# Substitutions in a nanobody against S-adenosylmethionine decarboxylase

The target is S-adenosylmethionine decarboxylase from the Patescibacteria group.

Target sequence: MVIHETNQISNGVKKIYGKELILDLFECDPKIIRSKKKILEYSNKICNLIKMKKYGKPICERFGFGKDLTAGFSLVQLIESSLVSGHFSELWNQAFIDIFSCKLFDEKMATNFTKKFFKAKKIKNRVLIR

Starting nanobody, numbered sequentially along the chain: QLQLVESGGGLVQAGGSLRLSCTASGSTVSMGWFRQGPGKEREFVASIYWSSGTTYYADSVKGRFTISRDNAKNTLYLQMNSLKSEDTAVYYCAASEEYTPGGLFDHWGKGTRVTVSS

Structure prediction before any mutation:
């Protein structure tokens, strides 16, 4: 709720350089989090939603094989003011997404859209001021 | 605080069946079974999200093991069919009271031994 109470850890700096939205998604739809096409679609739509201009093509590659408990796609999309990144875990149908921007964006709208896109039954969000 | 008590382990012939039980002392978000065979690392067997009933299985047990729960008794079950010698292990009940990344569990039972004889 009161995000300002975490700012004292950063040496009392009052000016905000930017915000990082951290999203942990649980019980996602496996057909979405295991689809490179759907993850790239998310990348495009979330950037449009938060009104961030993309820089270059996103990177989306699958890592982990065999018994790797963290296997799944990783995403990086640079935006002109920072980046969107994530990892989409196949074993537990979970997704871990970071949105860092030096420009203002609506964290609640981003959180709600992300939860709906991946059809997650639970999402945890944290906002860090930097 | 949360306590997990397993039961149902024992000696069984290959091809046989056994049902494990685990009673939790409180509410959980997820519960699961892990096992540790002789000289092996602990490995994931199966898990269930308590509210939704969504289940997950290791490839080595798919089609042979069934995880289920009885919400009224706060009890988790593992029905083990078509048992093989490689299923011999100490089976551990695990639980989390919150959604956790990577399916991490923060509460563990003491385990129940299953021995499958040829």
């Amino acid at each position: 709720m009161v995000i300002h109470e975490t700012n004292q850890i950063s040496n009392g700096v009052k000016k905000i350089y930017g915000k990082e939205l951290i999203l942990d998604l649980f019980e996602c739809d496996p057909k979405i989090i295991r689809s490179k096409k759907k993850i790239l679609e998310y990348s495009n739509k979330i950037c449009n939603l938060i009104k961030m201009k993309k820089y270059g093509k996103p990177i989306c590659e699958r890592f982990g094989f065999g018994k790797d408990l963290t296997a799944g796609f990783s995403l990086v999309q640079l935006i002109e003011s920072s980046l969107v990144s994530g990892h989409f875990s196949e074993l537990w149908n979970q997704a871990f997404i970071d949105i860092f921007s030096c420009k203002l964006f609506d964290e609640k709208m981003a959180t709600n859209f992300t939860k709906k896109f991946f059809k997650a039954k639970k999402i945890k969000n944290r906002v860090l001021i930097r | 605080q949360l306590q997990l008590v397993e039961s149902g382990g024992g000696l069984v012939q290959a091809g046989g069946s056994l049902r494990l039980s685990c009673t939790a002392s409180g509410s959980t978000v997820s519960m699961g079974w892990f096992r540790q065979g002789p000289g092996k690392e602990r490995e994931f067997v199966a898990s269930i999200y308590w509210s939704s009933g969504t289940t997950y299985y290791a490839d080595s047990v798919k089609g042979r093991f069934t995880i289920s729960r009885d919400n009224a008794k706060n009890t988790l079950y593992l029905q083990m069919n078509s048992l093989k010698s490689e299923d011999t292990a100490v089976y551990y009940c695990a639980a989390s009271e919150e959604y956790t990344p990577g399916g991490l569990f923060d509460h563990w039972g003491k385990g129940t031994r299953v021995t499958v004889s040829s």

All structures and binding outcomes described here are computed rather than measured.

## Round 1

The starting nanobody, our first template, receives Y to F at position 49 and Y to Q at position 56. Y49 contacts target E27 and hydrogen-bonds to Q94; Y56 contacts target W92 and hydrogen-bonds to N93.

The variant is predicted to bind about as well as the template, which stays. F49 keeps the contact with target E27, and Q56 meets target L91 and W92. Both hydrogen bonds disappear, suggesting that neither is essential.

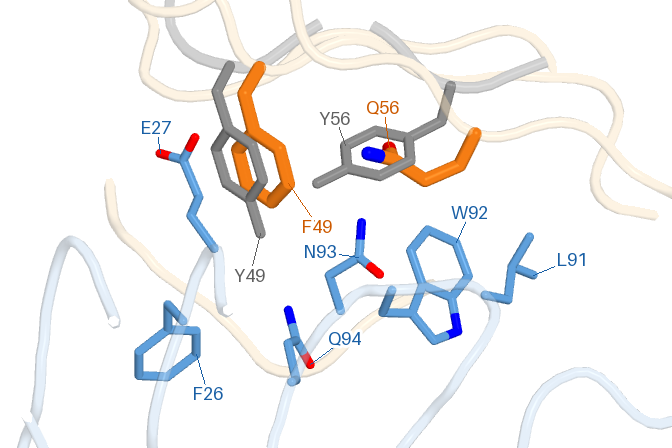
Y to F at 49 and Y to Q at 56 near target E27, W92 and Q94, with old side chains gray, new ones orange and target residues blue. Throughout, dashed lines are the polar contacts of just the one model drawn; only those that persist from model to model count as bonds in the text.

## Round 2

The substitutions are Y to R at position 49 and T to I at position 100. Both original residues hydrogen-bond to target Q94, T100 through a backbone bond.

The variant shows greatly reduced predicted binding and cannot be placed reliably on the target. Since phenylalanine is tolerated at 49, losing the ring may matter, although isoleucine could share the blame.

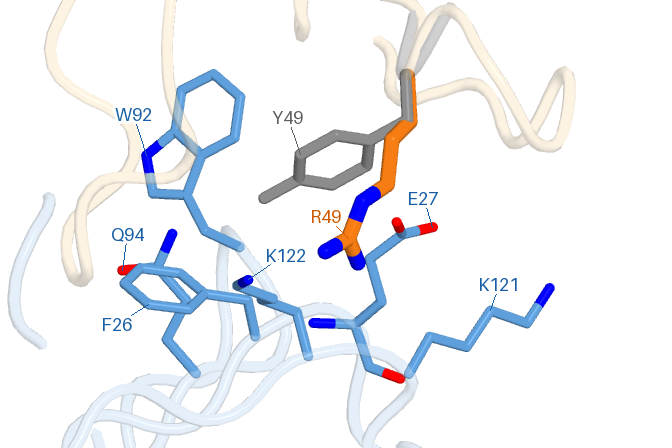
Y to R at 49, overlaid on the template's pose, near target E27 and Q94.

## Round 3

Next come T to N at position 54 and Y to Q at position 56. T54 only grazes target E27, while Y56 lies against target W92 and N93.

The predicted effect is stronger binding, and the variant becomes the template. N54 hydrogen-bonds to target E27 and Q56 rests on target L91, though binder D59 now approaches the like-charged target D68. Asparagine's amide suits a carboxylate partner and plausibly helps, but its effect is not isolated.

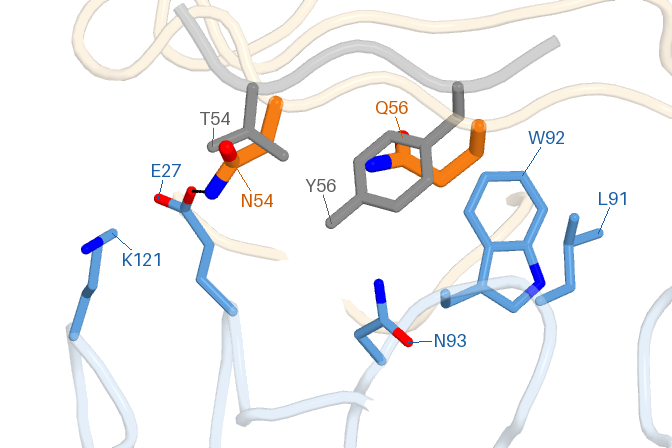
T to N at 54 and Y to Q at 56 near target E27, L91 and W92.

## Round 4

This round combines S to A at position 30, S to K at position 51 and L to Q at position 104. None of the original residues touches the target steadily.

The combination merits attention because it improves predicted binding, and it is carried forward. The new residues make no steady contacts either, so direct interactions do not explain the gain. Binder F44 loses contact with target L69, while binder D59 leaves target D68, perhaps easing repulsion.

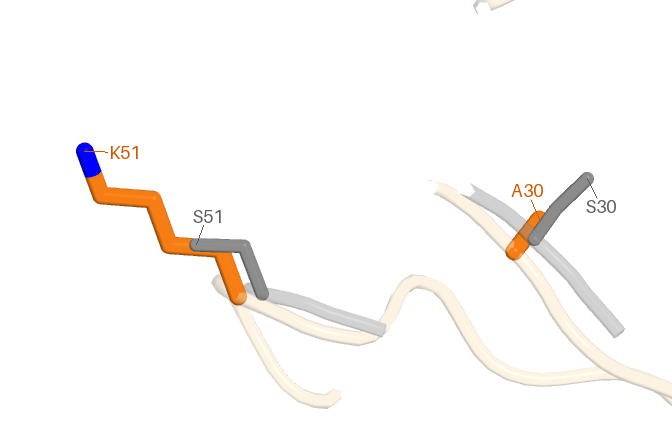
S to A at 30 and S to K at 51, with no target residue close enough to draw.

## Round 5

The substitutions are Y to N at position 49, N to K at position 54 and P to I at position 101. Y49 engages target E27 and Q94, N54 bonds to target E27, and P101 rests on target F96.

This variant is predicted to be a far weaker binder than the template. No dependable pose emerges, so the cause is uncertain, but replacing two contacting rings and a hydrogen-bonding amide may remove too much support.

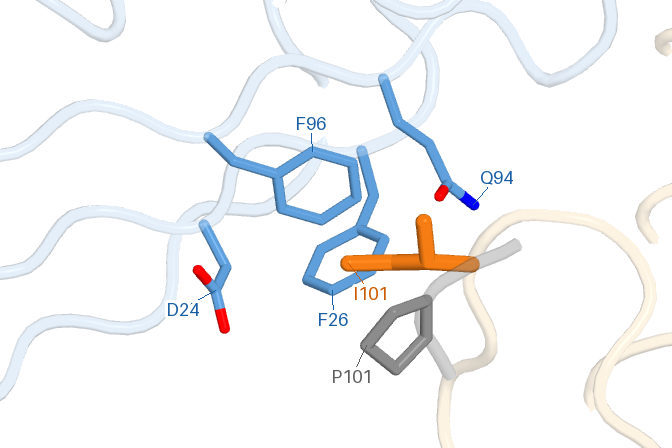
P to I at 101, overlaid on the template's pose, near target F26 and F96.

## Round 6

Here S to R at position 47 accompanies N to T at position 54. S47 brushes target W92, and N54 hydrogen-bonds to target E27.

The variant shows reduced predicted binding and is set aside. R47 lies against target W92, but T54 only skims target E27 and K121. The added contact apparently fails to repay the lost hydrogen bond.

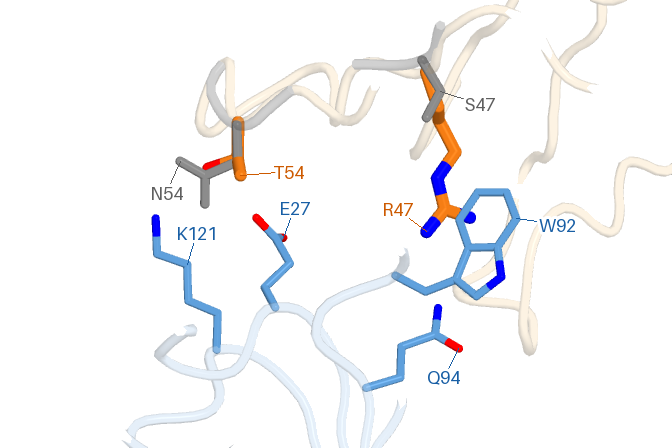
S to R at 47 and N to T at 54 near target W92, E27 and K121.

## Round 7

The next pair is N to S at position 54 and G to R at position 103. N54 bonds to target E27, while G103 lightly touches target W92 and Q94.

Binding is expected to weaken, so the template stays. R103 contacts target W92, but S54 makes no bond to target E27. Serine may be too short to reach, and replacing glycine may also strain the binder's loop.

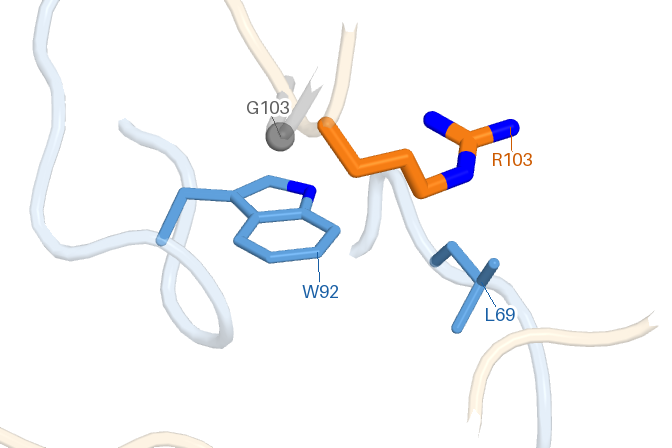
G to R at 103 near target L69 and W92.

## Round 8

This round makes Q to L at position 56, Y to R at position 99 and G to E at position 102. Q56 touches target L91, and G102 has a backbone hydrogen bond with target Q94. Y99 lies against target F26, E27 and K122, hydrogen-bonds to E27 and shares a backbone bond with K124.

The combination is instructive because it severely impairs predicted binding. No reliable pose shows why, though losing the well-connected tyrosine is a reasonable suspect.

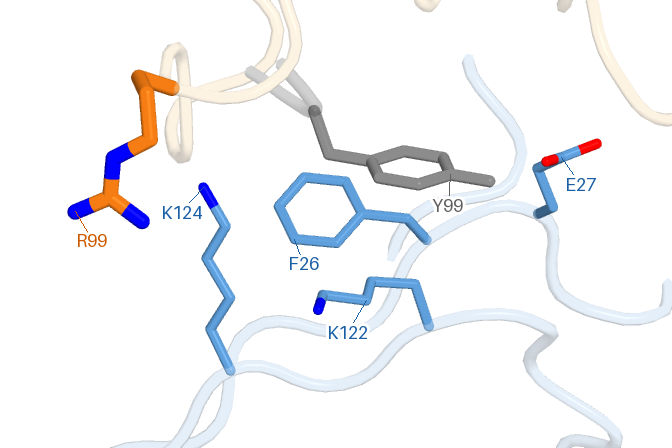
Y to R at 99, overlaid on the template's pose, near target F26, E27, K122 and K124.

## Round 9

The substitutions are S to G at position 52 and G to R at position 103. S52 hydrogen-bonds to target E27 and contacts K121; G103 grazes target W92 and Q94.

The variant is modelled as a much weaker binder than the template. R103 again meets target W92, but neither G52 nor the unchanged N54 bonds to target E27. S52 may therefore help position its neighbor, although a cost from arginine cannot be excluded.

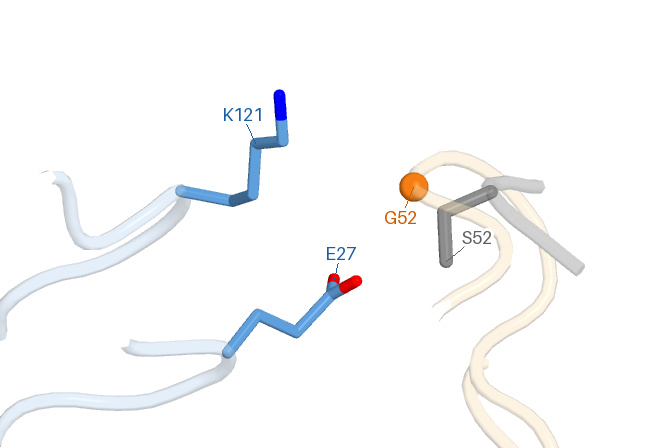
S to G at 52 near target E27 and K121.

## Round 10

Now N to Y at position 54 joins G to L at position 102. N54 bonds to target E27, and G102 has its backbone bond with target Q94.

The variant shows sharply reduced predicted binding. Y54 contacts target E27 and P30 without a hydrogen bond. L102 keeps the backbone bond and reaches target T70, while binder Y49 trades its bond with target Q94 for one to the W92 backbone. The added bulk seems to disturb the polar contacts.

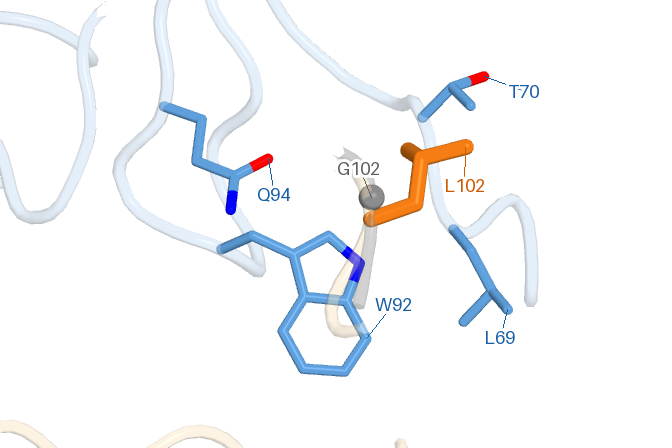
G to L at 102 near target T70, W92 and Q94.

## Round 11

This round combines S to M at position 52, Y to F at position 99 and T to L at position 100. S52 and Y99 hydrogen-bond to target E27, and T100 has a backbone bond with target Q94.

The predicted effect is far weaker binding, and the variant has no trustworthy placement. Neither methionine nor phenylalanine offers target E27 a hydroxyl, which could account for the loss.

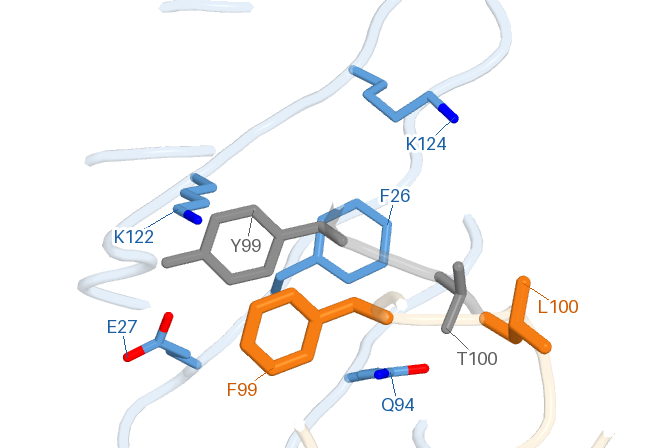
Y to F at 99 and T to L at 100 near target F26, E27 and Q94.

## Round 12

The substitutions are Y to R at position 49, Q to Y at position 56 and Y to F at position 99. Both original tyrosines engage target E27, and Q56 touches target L91.

The set deserves notice because it greatly impairs predicted binding, leaving the pose unresolved. Y56 is tolerated in the starting design, so suspicion falls on R49 and F99, though neither is tested alone.

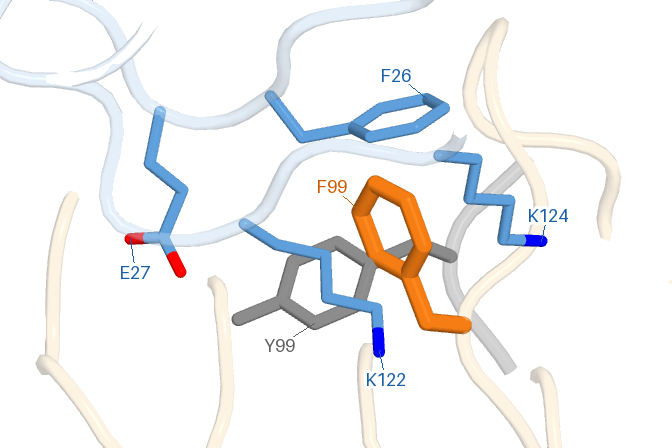
Y to F at 99, overlaid on the template's pose, near target F26, E27 and K122.

## Round 13

Next are Y to I at position 99 and G to Y at position 103. Y99 spans target F26, E27, K122 and K124, whereas G103 just brushes target W92 and Q94.

This variant is predicted to be a far weaker binder than the template, with no reliable pose. Isoleucine lacks both ring and hydroxyl, and a bulky residue at 103 may distort the loop.

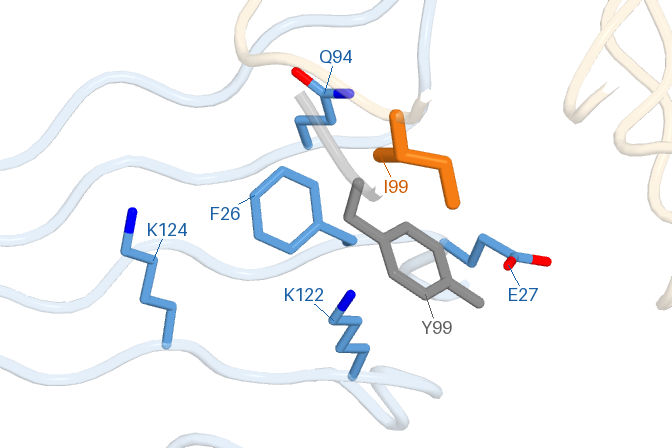
Y to I at 99 near target F26, E27, K122 and K124.

## Round 14

Here V to A at position 29 accompanies T to V at position 100. V29 has no lasting target contact, and T100 has its backbone bond with target Q94.

The variant shows improved predicted binding and becomes the template. A29 makes no steady contact, and V100 keeps the backbone bond. Binder F44 regains target L69, and binder Y49 adds a bond to the backbone of target W92. Valine is shaped like threonine and may settle the loop without crowding it, but either substitution could be responsible.

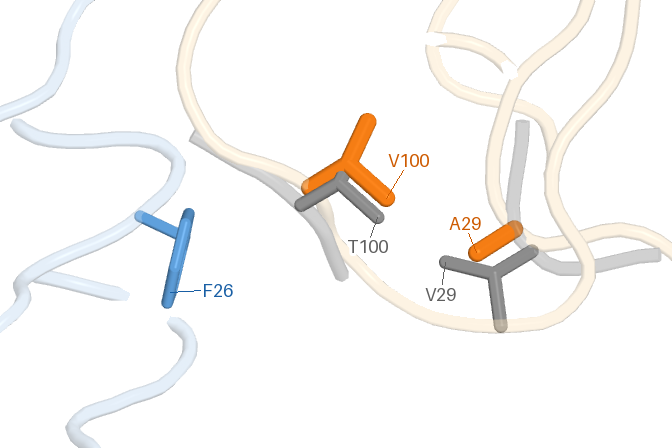
V to A at 29 and T to V at 100, with target F26.

## Round 15

The substitutions are N to K at position 54 and Y to S at position 99. Both original side chains hydrogen-bond to target E27.

Binding is expected to become much weaker, and the template stays. K54 only skims target E27 and C28. S99 retains contact with target F26 and the backbone bond with K124, but loses E27 and K122. A nearby positive charge appears insufficient to replace well-placed hydrogen bonds and an aromatic ring.

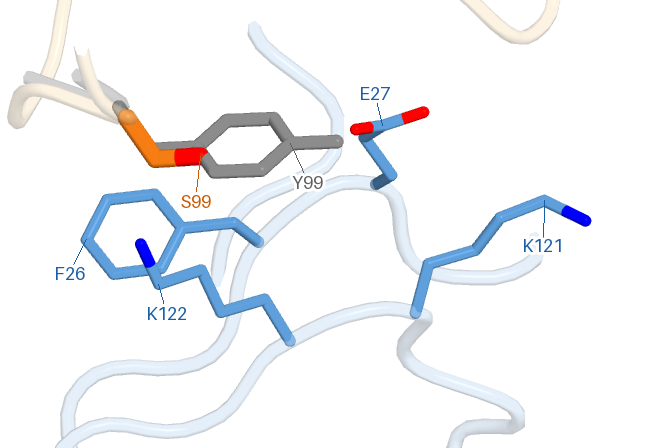
Y to S at 99 near target F26, E27 and K122.

## What the target wants

The best design comes from round 14 and is predicted to bind far better than the start, with a confidently modelled interface. It carries A29, A30, K51, N54, Q56, V100 and Q104.

Final sequence: QLQLVESGGGLVQAGGSLRLSCTASGSTAAMGWFRQGPGKEREFVASIYWKSGNTQYADSVKGRFTISRDNAKNTLYLQMNSLKSEDTAVYYCAASEEYVPGGQFDHWGKGTRVTVSS

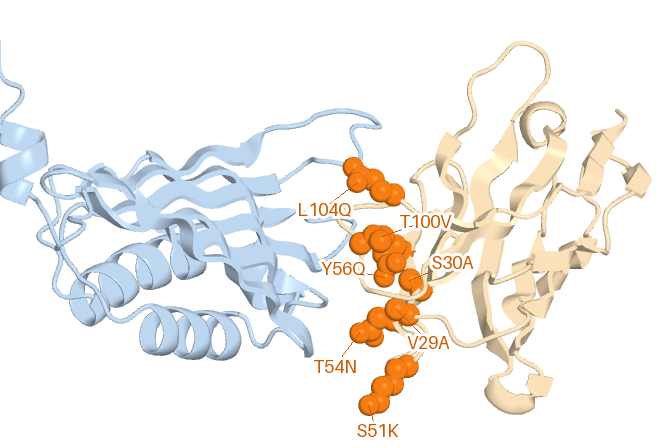
The final complex, with the target pale blue, the binder pale orange and side chains that differ from the start as orange spheres.

The predictions favor neutral hydrogen-bond donors around target E27: serine at binder position 52, asparagine at 54 and tyrosine at 99, whose ring also covers target F26 and K122. They favor an aromatic residue at 49 and a compact V100, P101, G102 segment, which makes backbone bonds with target Q94 and rests on F96. Binder F44 and Q56 complete the interface against target L69, L91 and W92.

The predictions disfavor removing the donors to target E27, losing the ring at binder position 49, or placing larger side chains at 100 through 103. Because every round changes several residues, these preferences are inferences from combinations.